# Shaping a minibinder against RsfS

The target was the ribosomal silencing factor RsfS from Clostridiaceae.

Target sequence: MDNKLMELVEKIVQVIDDKHGEDILALDISKVSSICDYFIITTGASIRQVKSICDEIEDQLAKIDVIPRHKEGYHNGKWILLDYGDIVIHIFHEEDRGFYSLERIWKDAEIVNIDKAVKDNI

Starting binder: MIKELQKEALKAVKEAYKEVPEDSREVVEEGIEEIIELRESGEDPVEVGYQLIFILMMLMVLMIRMGLKEASEKLKKIILKLFKEVEKEAQ

Predicted complex (target, then binder):
Amino acid sequence: MDNKLMELVEKIVQVIDDKHGEDILALDISKVSSICDYFIITTGASIRQVKSICDEIEDQLAKIDVIPRHKEGYHNGKWILLDYGDIVIHIFHEEDRGFYSLERIWKDAEIVNIDKAVKDNI
Amino acid sequence: MIKELQKEALKAVKEAYKEVPEDSREVVEEGIEEIIELRESGEDPVEVGYQLIFILMMLMVLMIRMGLKEASEKLKKIILKLFKEVEKEAQ
Repeated sequence: MDNKLMELVEKIVQVIDDKHGEDILALDISKVSSICDYFIITTGASIRQVKSICDEIEDQLAKIDVIPRHKEGYHNGKWILLDYGDIVIHIFHEEDRGFYSLERIWKDAEIVNIDKAVKDNI
Repeated sequence: MIKELQKEALKAVKEAYKEVPEDSREVVEEGIEEIIELRESGEDPVEVGYQLIFILMMLMVLMIRMGLKEASEKLKKIILKLFKEVEKEAQ
């Protein structure tokens, strides 16, 4: 069972939401790709916030000995990619993300219900 | 412009394919075939653009993992151009 992986996805989403990441989307792509099981996508309103979201994800996951295999785009901060193997996280600056049509990109993937992880911050 | 970006993407992936390790070639070949099928689909260019973005984001992760940095950066630039082009045409 992938309960532990899903718990990690939910932890990552909670970390993003605590750092005020916007438009948080978690996708189960395991049925359409062998590359990883989940994409997590979010947006920061500034390059500083994008980097802050990235830093907090890394800090919180390091506490449970989860270290990324790759980190790309951090210097620029317009699109940071964190590759944790089974989970790949994309953090966009809002200028580079098309908010209104993201579900059309991922129509063959299952959207993960993350309402529980983010509802307490409304 | 989406068709031009599709041609650019296909060329970039085919060039990168020459450096893909043998054990990863099948996955990249599947990506190439998916891009070709989109080109031949006759679908609305905006829908082609969204599907192309998905395929290229997955291929970009593969290029990063294989250490093909020039390929991954080229795909990243194409993906960002596709985001902007799709948004323009969808309005």

All structures and effects described here are a model's predictions, plausible but unverified by experiment.

## The target's Asp83, Trp79 and Ile105

The first mutant carried p.Arg65Tyr. On the binder's third helix, Arg65 had formed a salt bridge with target Asp83, hydrogen-bonded to the backbone of Ile35 and Gly85, and lain near the like-charged Arg69. The mutant was predicted to engage RsfS far less tightly than the working design, which was still the starting binder. No reliable pose emerged, probably because tyrosine lacks arginine's charge and its spread of hydrogen-bond donors.

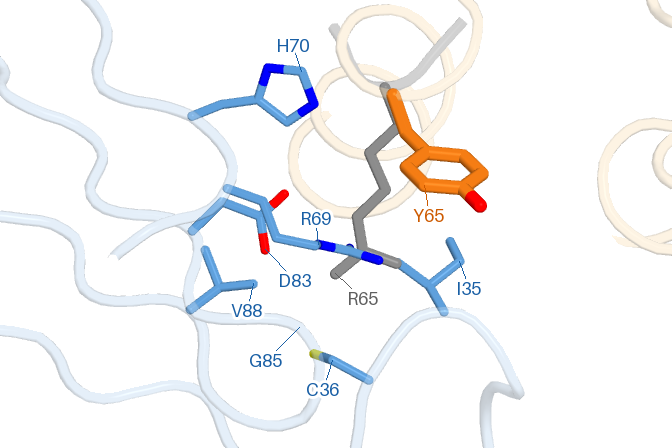
The p.Arg65Tyr swap near target Ile35, Asp83 and Gly85, with the old side chain gray, the new one orange and target residues blue. The close-ups each come from a single predicted structure, whose polar contacts are dashed; the description keeps to bonds found in a majority of the models.

Next, p.Gln51Arg was paired with p.Ile79Val. Binder Gln51 had only grazed target Lys107, while Ile79, on the fourth helix, had rested against target Trp79. The binding outlook was likely neutral, and neither swap was kept. Arg51 found no lasting partner and Val79 still reached the tryptophan, so a shorter side chain apparently sufficed there.

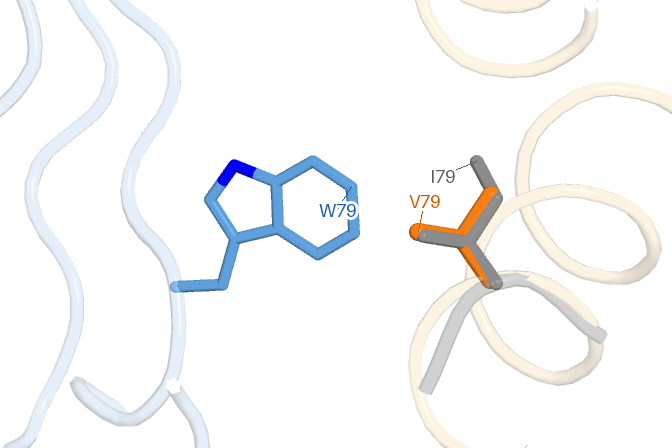
The p.Ile79Val swap beside target Trp79.

The binder was then changed by p.Phe54Ile, at a third-helix residue that had touched target Val32, Ile105 and Trp106. The model predicted essentially no net effect on binding, and the working design stood. Ile54 retained Ile105 and Trp106 but let go of Val32, while binder Tyr50 and Ile53 lost contact with target Arg104 and Ile105, respectively. This patch seemed not to require an aromatic ring at 54.

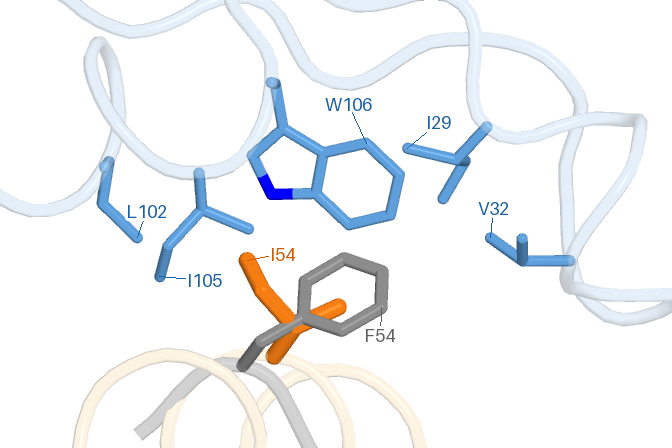
The p.Phe54Ile swap among target Val32, Ile105 and Trp106.

Another mutant combined p.Val46Gln with p.Ile79Leu. Binder Val46 had brushed target Arg104, and Ile79 had leaned on target Trp79. The computed binding verdict was neutral, so both swaps were set aside. Gln46 hydrogen-bonded to Arg104, Leu79 stayed against the tryptophan and binder Phe83 joined it, but binder Phe54 left target Ile105 and Met57 left the tryptophan. Gains and losses may have cancelled.

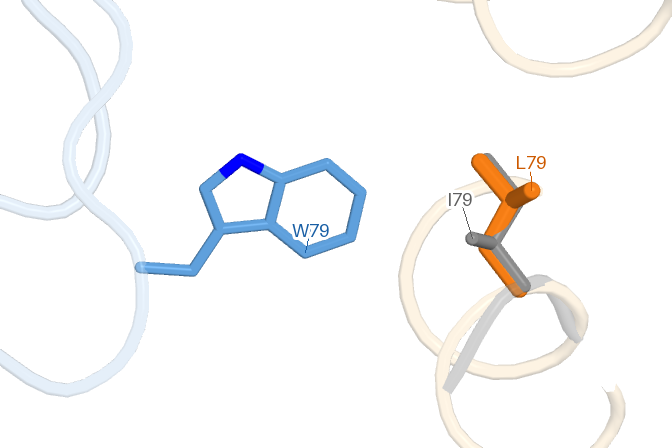
The p.Ile79Leu swap next to target Trp79.

## The target's Ile35 loop and sheet face

The swap p.Arg65Tyr returned alongside p.Leu62Phe. Binder Leu62 had lain against target Ile35, and Arg65 had held that loop's backbone and target Asp83. This mutant was expected to bind far less tightly than the working design and was dropped. Phe62 still touched Ile35, but Tyr65 merely rested on target Arg69, without the salt bridge or backbone bonds. Since the tyrosine swap had been damaging alone, the result said little about Phe62.

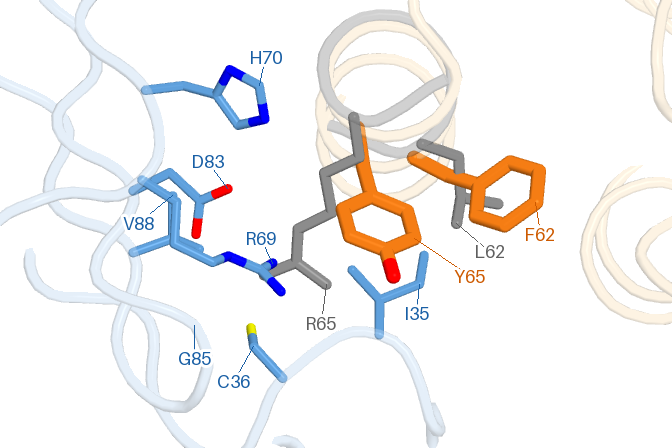
The p.Arg65Tyr and p.Leu62Phe swaps near target Ile35, Arg69 and Asp83.

On the fourth helix, p.Lys76Ala came with p.Phe83Arg. Binder Lys76 had lain along target Trp79 and hydrogen-bonded to its backbone, while Phe83 had contacted target Phe92 and Ile105. The binder bearing both was modelled as engaging RsfS much more weakly, and the working design remained. Ala76 had no stable contact, and Arg83 only skimmed target Phe92, Gly98 and Phe99. Losing the backbone bond, putting charge beside nonpolar rings, or both could have been responsible.

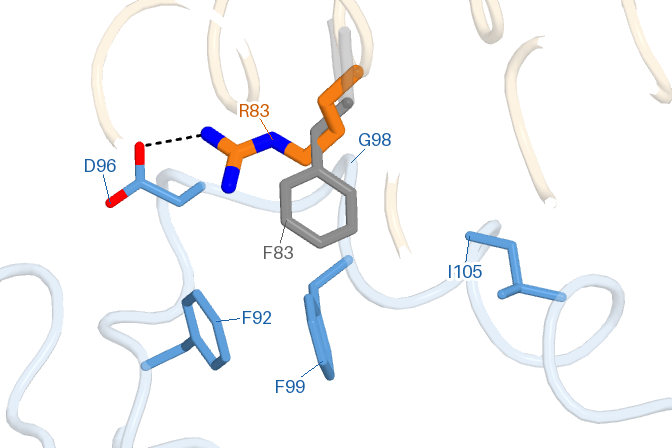
The p.Phe83Arg swap near target Phe92, Gly98, Phe99 and Ile105.

The swap p.Met57Glu altered a third-helix methionine that had nestled among target Trp79, His90 and Trp106. The outlook for binding was likely negative, and the swap was discarded. Glu57 kept only Trp106. A shorter, charged side chain was probably a poor match for aromatic surroundings, where burying a carboxylate means stripping away its water.

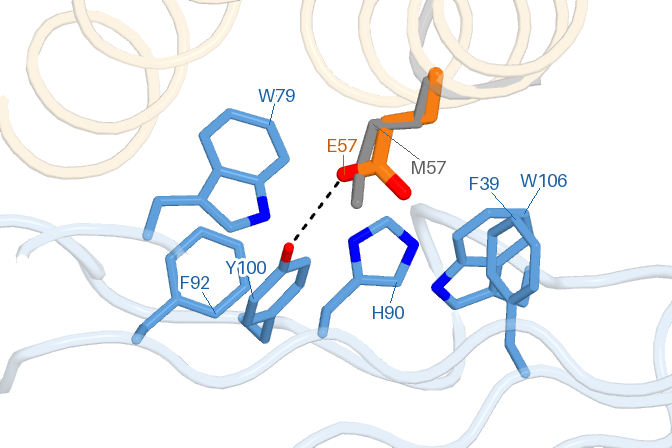
The p.Met57Glu swap among target Trp79, His90 and Trp106.

The binder next received p.Val61Ala and p.Leu62Ile. Both original residues had touched target Ile35, and Val61 had also reached target Val88 in the sheet. What followed was a large predicted impairment of binding, so neither was retained. Ile62 preserved its contact, whereas Ala61 made no steady one. This suggested a gap at 61, although the pair alone could not establish that.

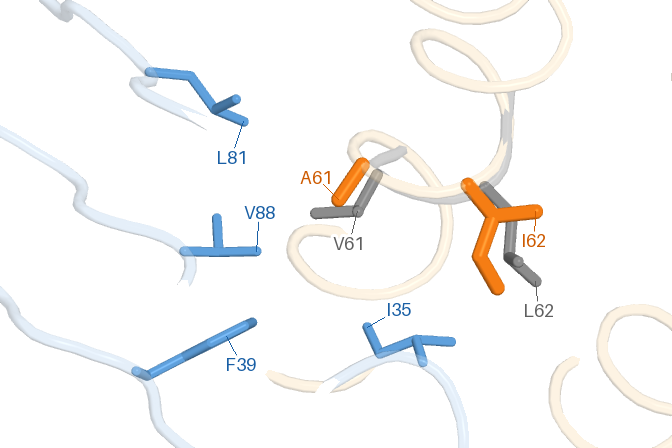
The p.Val61Ala and p.Leu62Ile swaps near target Ile35 and Val88.

One helical turn along, p.Ile64Tyr replaced a binder residue that had sat against target His70, Glu72 and Leu81. The predicted binding verdict was strongly unfavorable, leaving the working design in place. The model could not settle on a convincing complex. Tyrosine's long, rigid ring may not have fitted where compact isoleucine met the sheet.

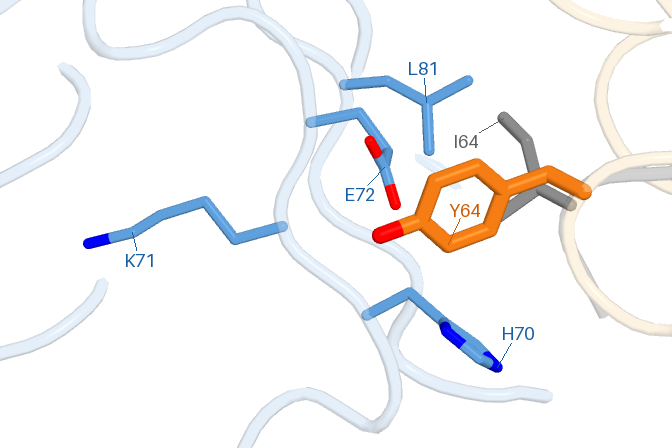
The p.Ile64Tyr mutant overlaid on the working design's pose, near target His70, Glu72 and Leu81.

With p.Met57Arg, the methionine that had contacted target Trp79, His90 and Trp106 took a positive charge. This mutant was expected to bind much less tightly than the working design and was not kept. Arg57 touched Trp79, Phe92 and Leu102 on the target, while binder Ile53 and Phe54 both lost target Ile105. Taken with glutamate, this suggested that the pocket disfavored either charge.

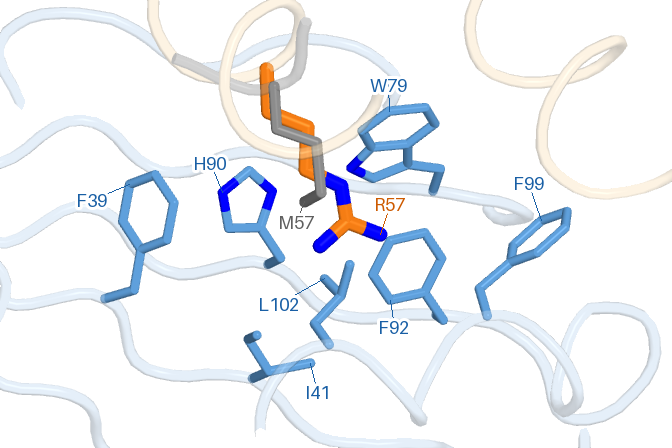
The p.Met57Arg swap near target Trp79, His90, Phe92 and Leu102.

## The target's Ser34, Leu81 and Tyr100

The next mutant joined p.Val27Glu to p.Met60Tyr. Val27, on the binder's second helix, had made no consistent target contact, and Met60 had touched target Trp79. The binder bearing this pair was predicted to engage RsfS more tightly, and it became the working design. Glu27 hydrogen-bonded to target Ser34, Tyr60 spanned target Trp79 and Leu81, and binder Met57 gained target Phe92. The added polar bond or the ring's broader coverage could have helped, but neither swap was tested alone.

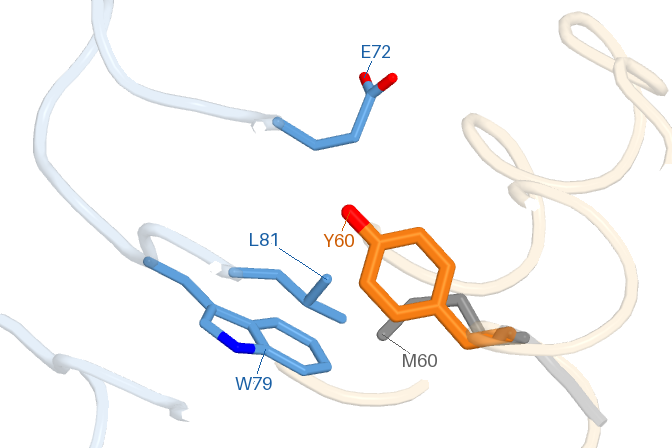
The p.Met60Tyr swap beside target Glu72, Trp79 and Leu81.

On that background, p.Ala90Val enlarged a residue near the binder's C-terminus that had had no regular target partner. The binding outlook was likely neutral, and alanine stayed. Val90 reached target Tyr100, while binder Phe83 traded target Phe99 for Ile105. A small contact at the periphery apparently added little.

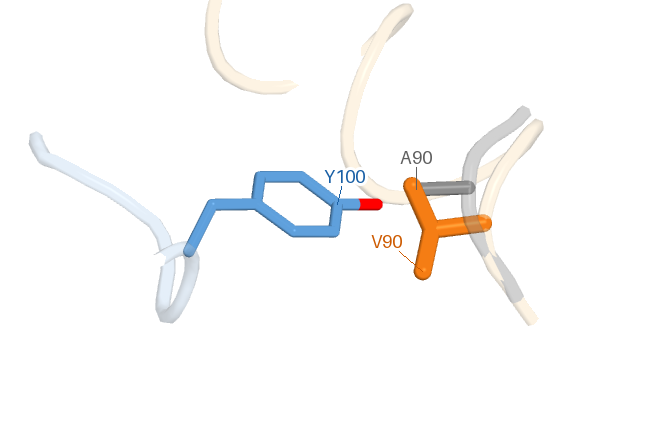
The p.Ala90Val swap next to target Tyr100.

## The target's aromatic residues and neighboring nonpolar surface

The binder was then changed by p.Met57Tyr, where methionine now touched target Trp79, His90, Phe92 and Trp106. A large impairment of binding was predicted, and the swap was dropped. Tyr57 touched the same residues, and binder Met58 even gained target Ile29 and Trp106, so the contacts did not explain the result. Across all the swaps at 57, the pocket seemed to prefer a side chain that was both flexible and nonpolar.

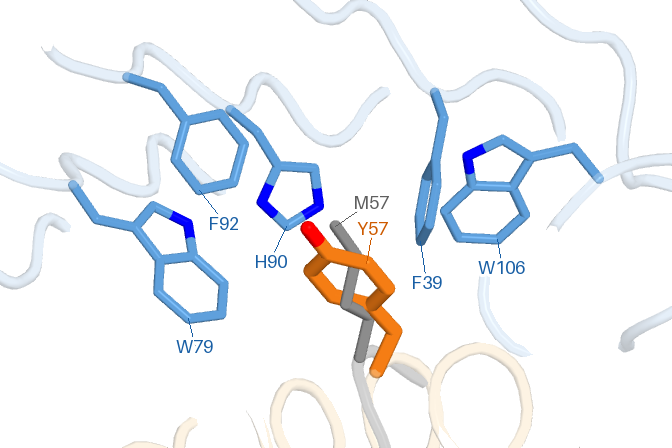
The p.Met57Tyr swap among target Trp79, His90, Phe92 and Trp106.

The swap p.Phe54Gly removed the binder side chain that had met target Val32, Ile105 and Trp106. The computed binding verdict was neutral, and the working design kept phenylalanine. Gly54 scarcely reached Ile105 and Trp106, but binder Met58 picked up target Ile29 and Trp106, perhaps compensating. As with isoleucine, the ring appeared dispensable despite its contacts.

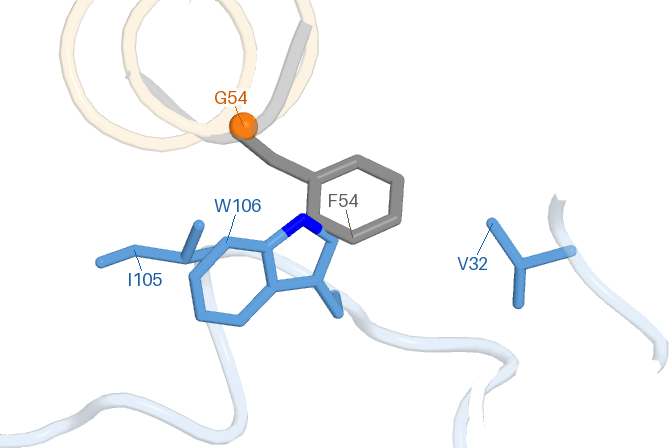
The p.Phe54Gly swap near target Val32, Ile105 and Trp106.

Then p.Val61Ala was tried alone, trimming the binder valine that had bridged target Ile35 and Val88. The mutant was expected to bind far less tightly than the working design and was discarded. It yielded no dependable pose. Alanine was probably too small to fill the space between loop and sheet, which could also account for the earlier pairing with p.Leu62Ile.

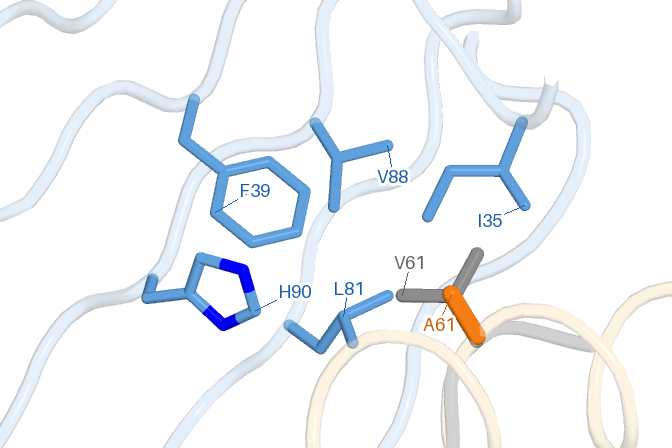
The p.Val61Ala mutant overlaid on the working design's pose, near target Ile35, Phe39 and Val88.

The swap p.Ile79Thr put a small polar side chain where binder isoleucine had rested on target Trp79. This binder was predicted to engage RsfS more tightly and became the working design. Thr79 kept the tryptophan contact. Binder Met57 gained target Ile41 but lost Trp106, while Met58 and Ile64 lost target Ser33 and Leu81, respectively. These shifts offered no clear explanation. Valine and leucine had also reached the tryptophan, in neutral paired mutants on the earlier background, so that contact alone was unlikely to be the reason.

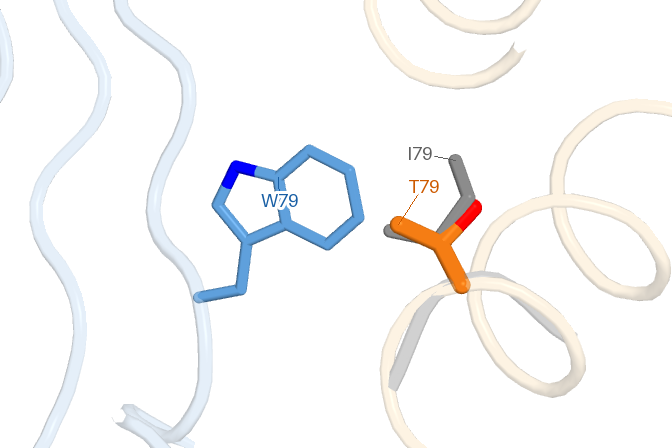
The p.Ile79Thr swap against target Trp79.

## The whole interface

The best design overall carried p.Val27Glu, p.Met60Tyr and p.Ile79Thr. It was predicted to bind better than the starting binder, with a confidently modelled interface.

Final binder: MIKELQKEALKAVKEAYKEVPEDSREEVEEGIEEIIELRESGEDPVEVGYQLIFILMMLYVLMIRMGLKEASEKLKKITLKLFKEVEKEAQ

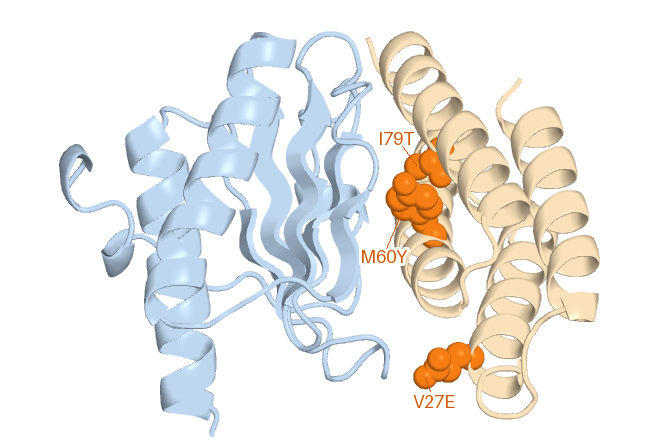
The final complex, with the target pale blue, the binder pale orange and the side chains that differ from the start as orange spheres.

The predictions favored an interface carried by the binder's third helix. They called for flexible, nonpolar Met57 among the target's aromatic residues, Val61 filling the space at target Ile35 and Val88, and compact Ile64 against target His70 and Glu72. Binder Arg65 supplied charge and hydrogen bonds to target Asp83 and the nearby backbone. On the fourth helix, Lys76 and Phe83 were worth keeping, though they were changed only together.

The model also favored binder Glu27 and Tyr60 as a pair, facing target Ser34 and the Trp79–Leu81 surface, and threonine at binder position 79. Binder positions 54 and 90 tolerated the swaps tried, as did 46 and 51 within paired mutants. The changes to avoid, by these predictions, were charge at 57, tyrosine at 57, 64 or 65, and shrinking 61 to alanine.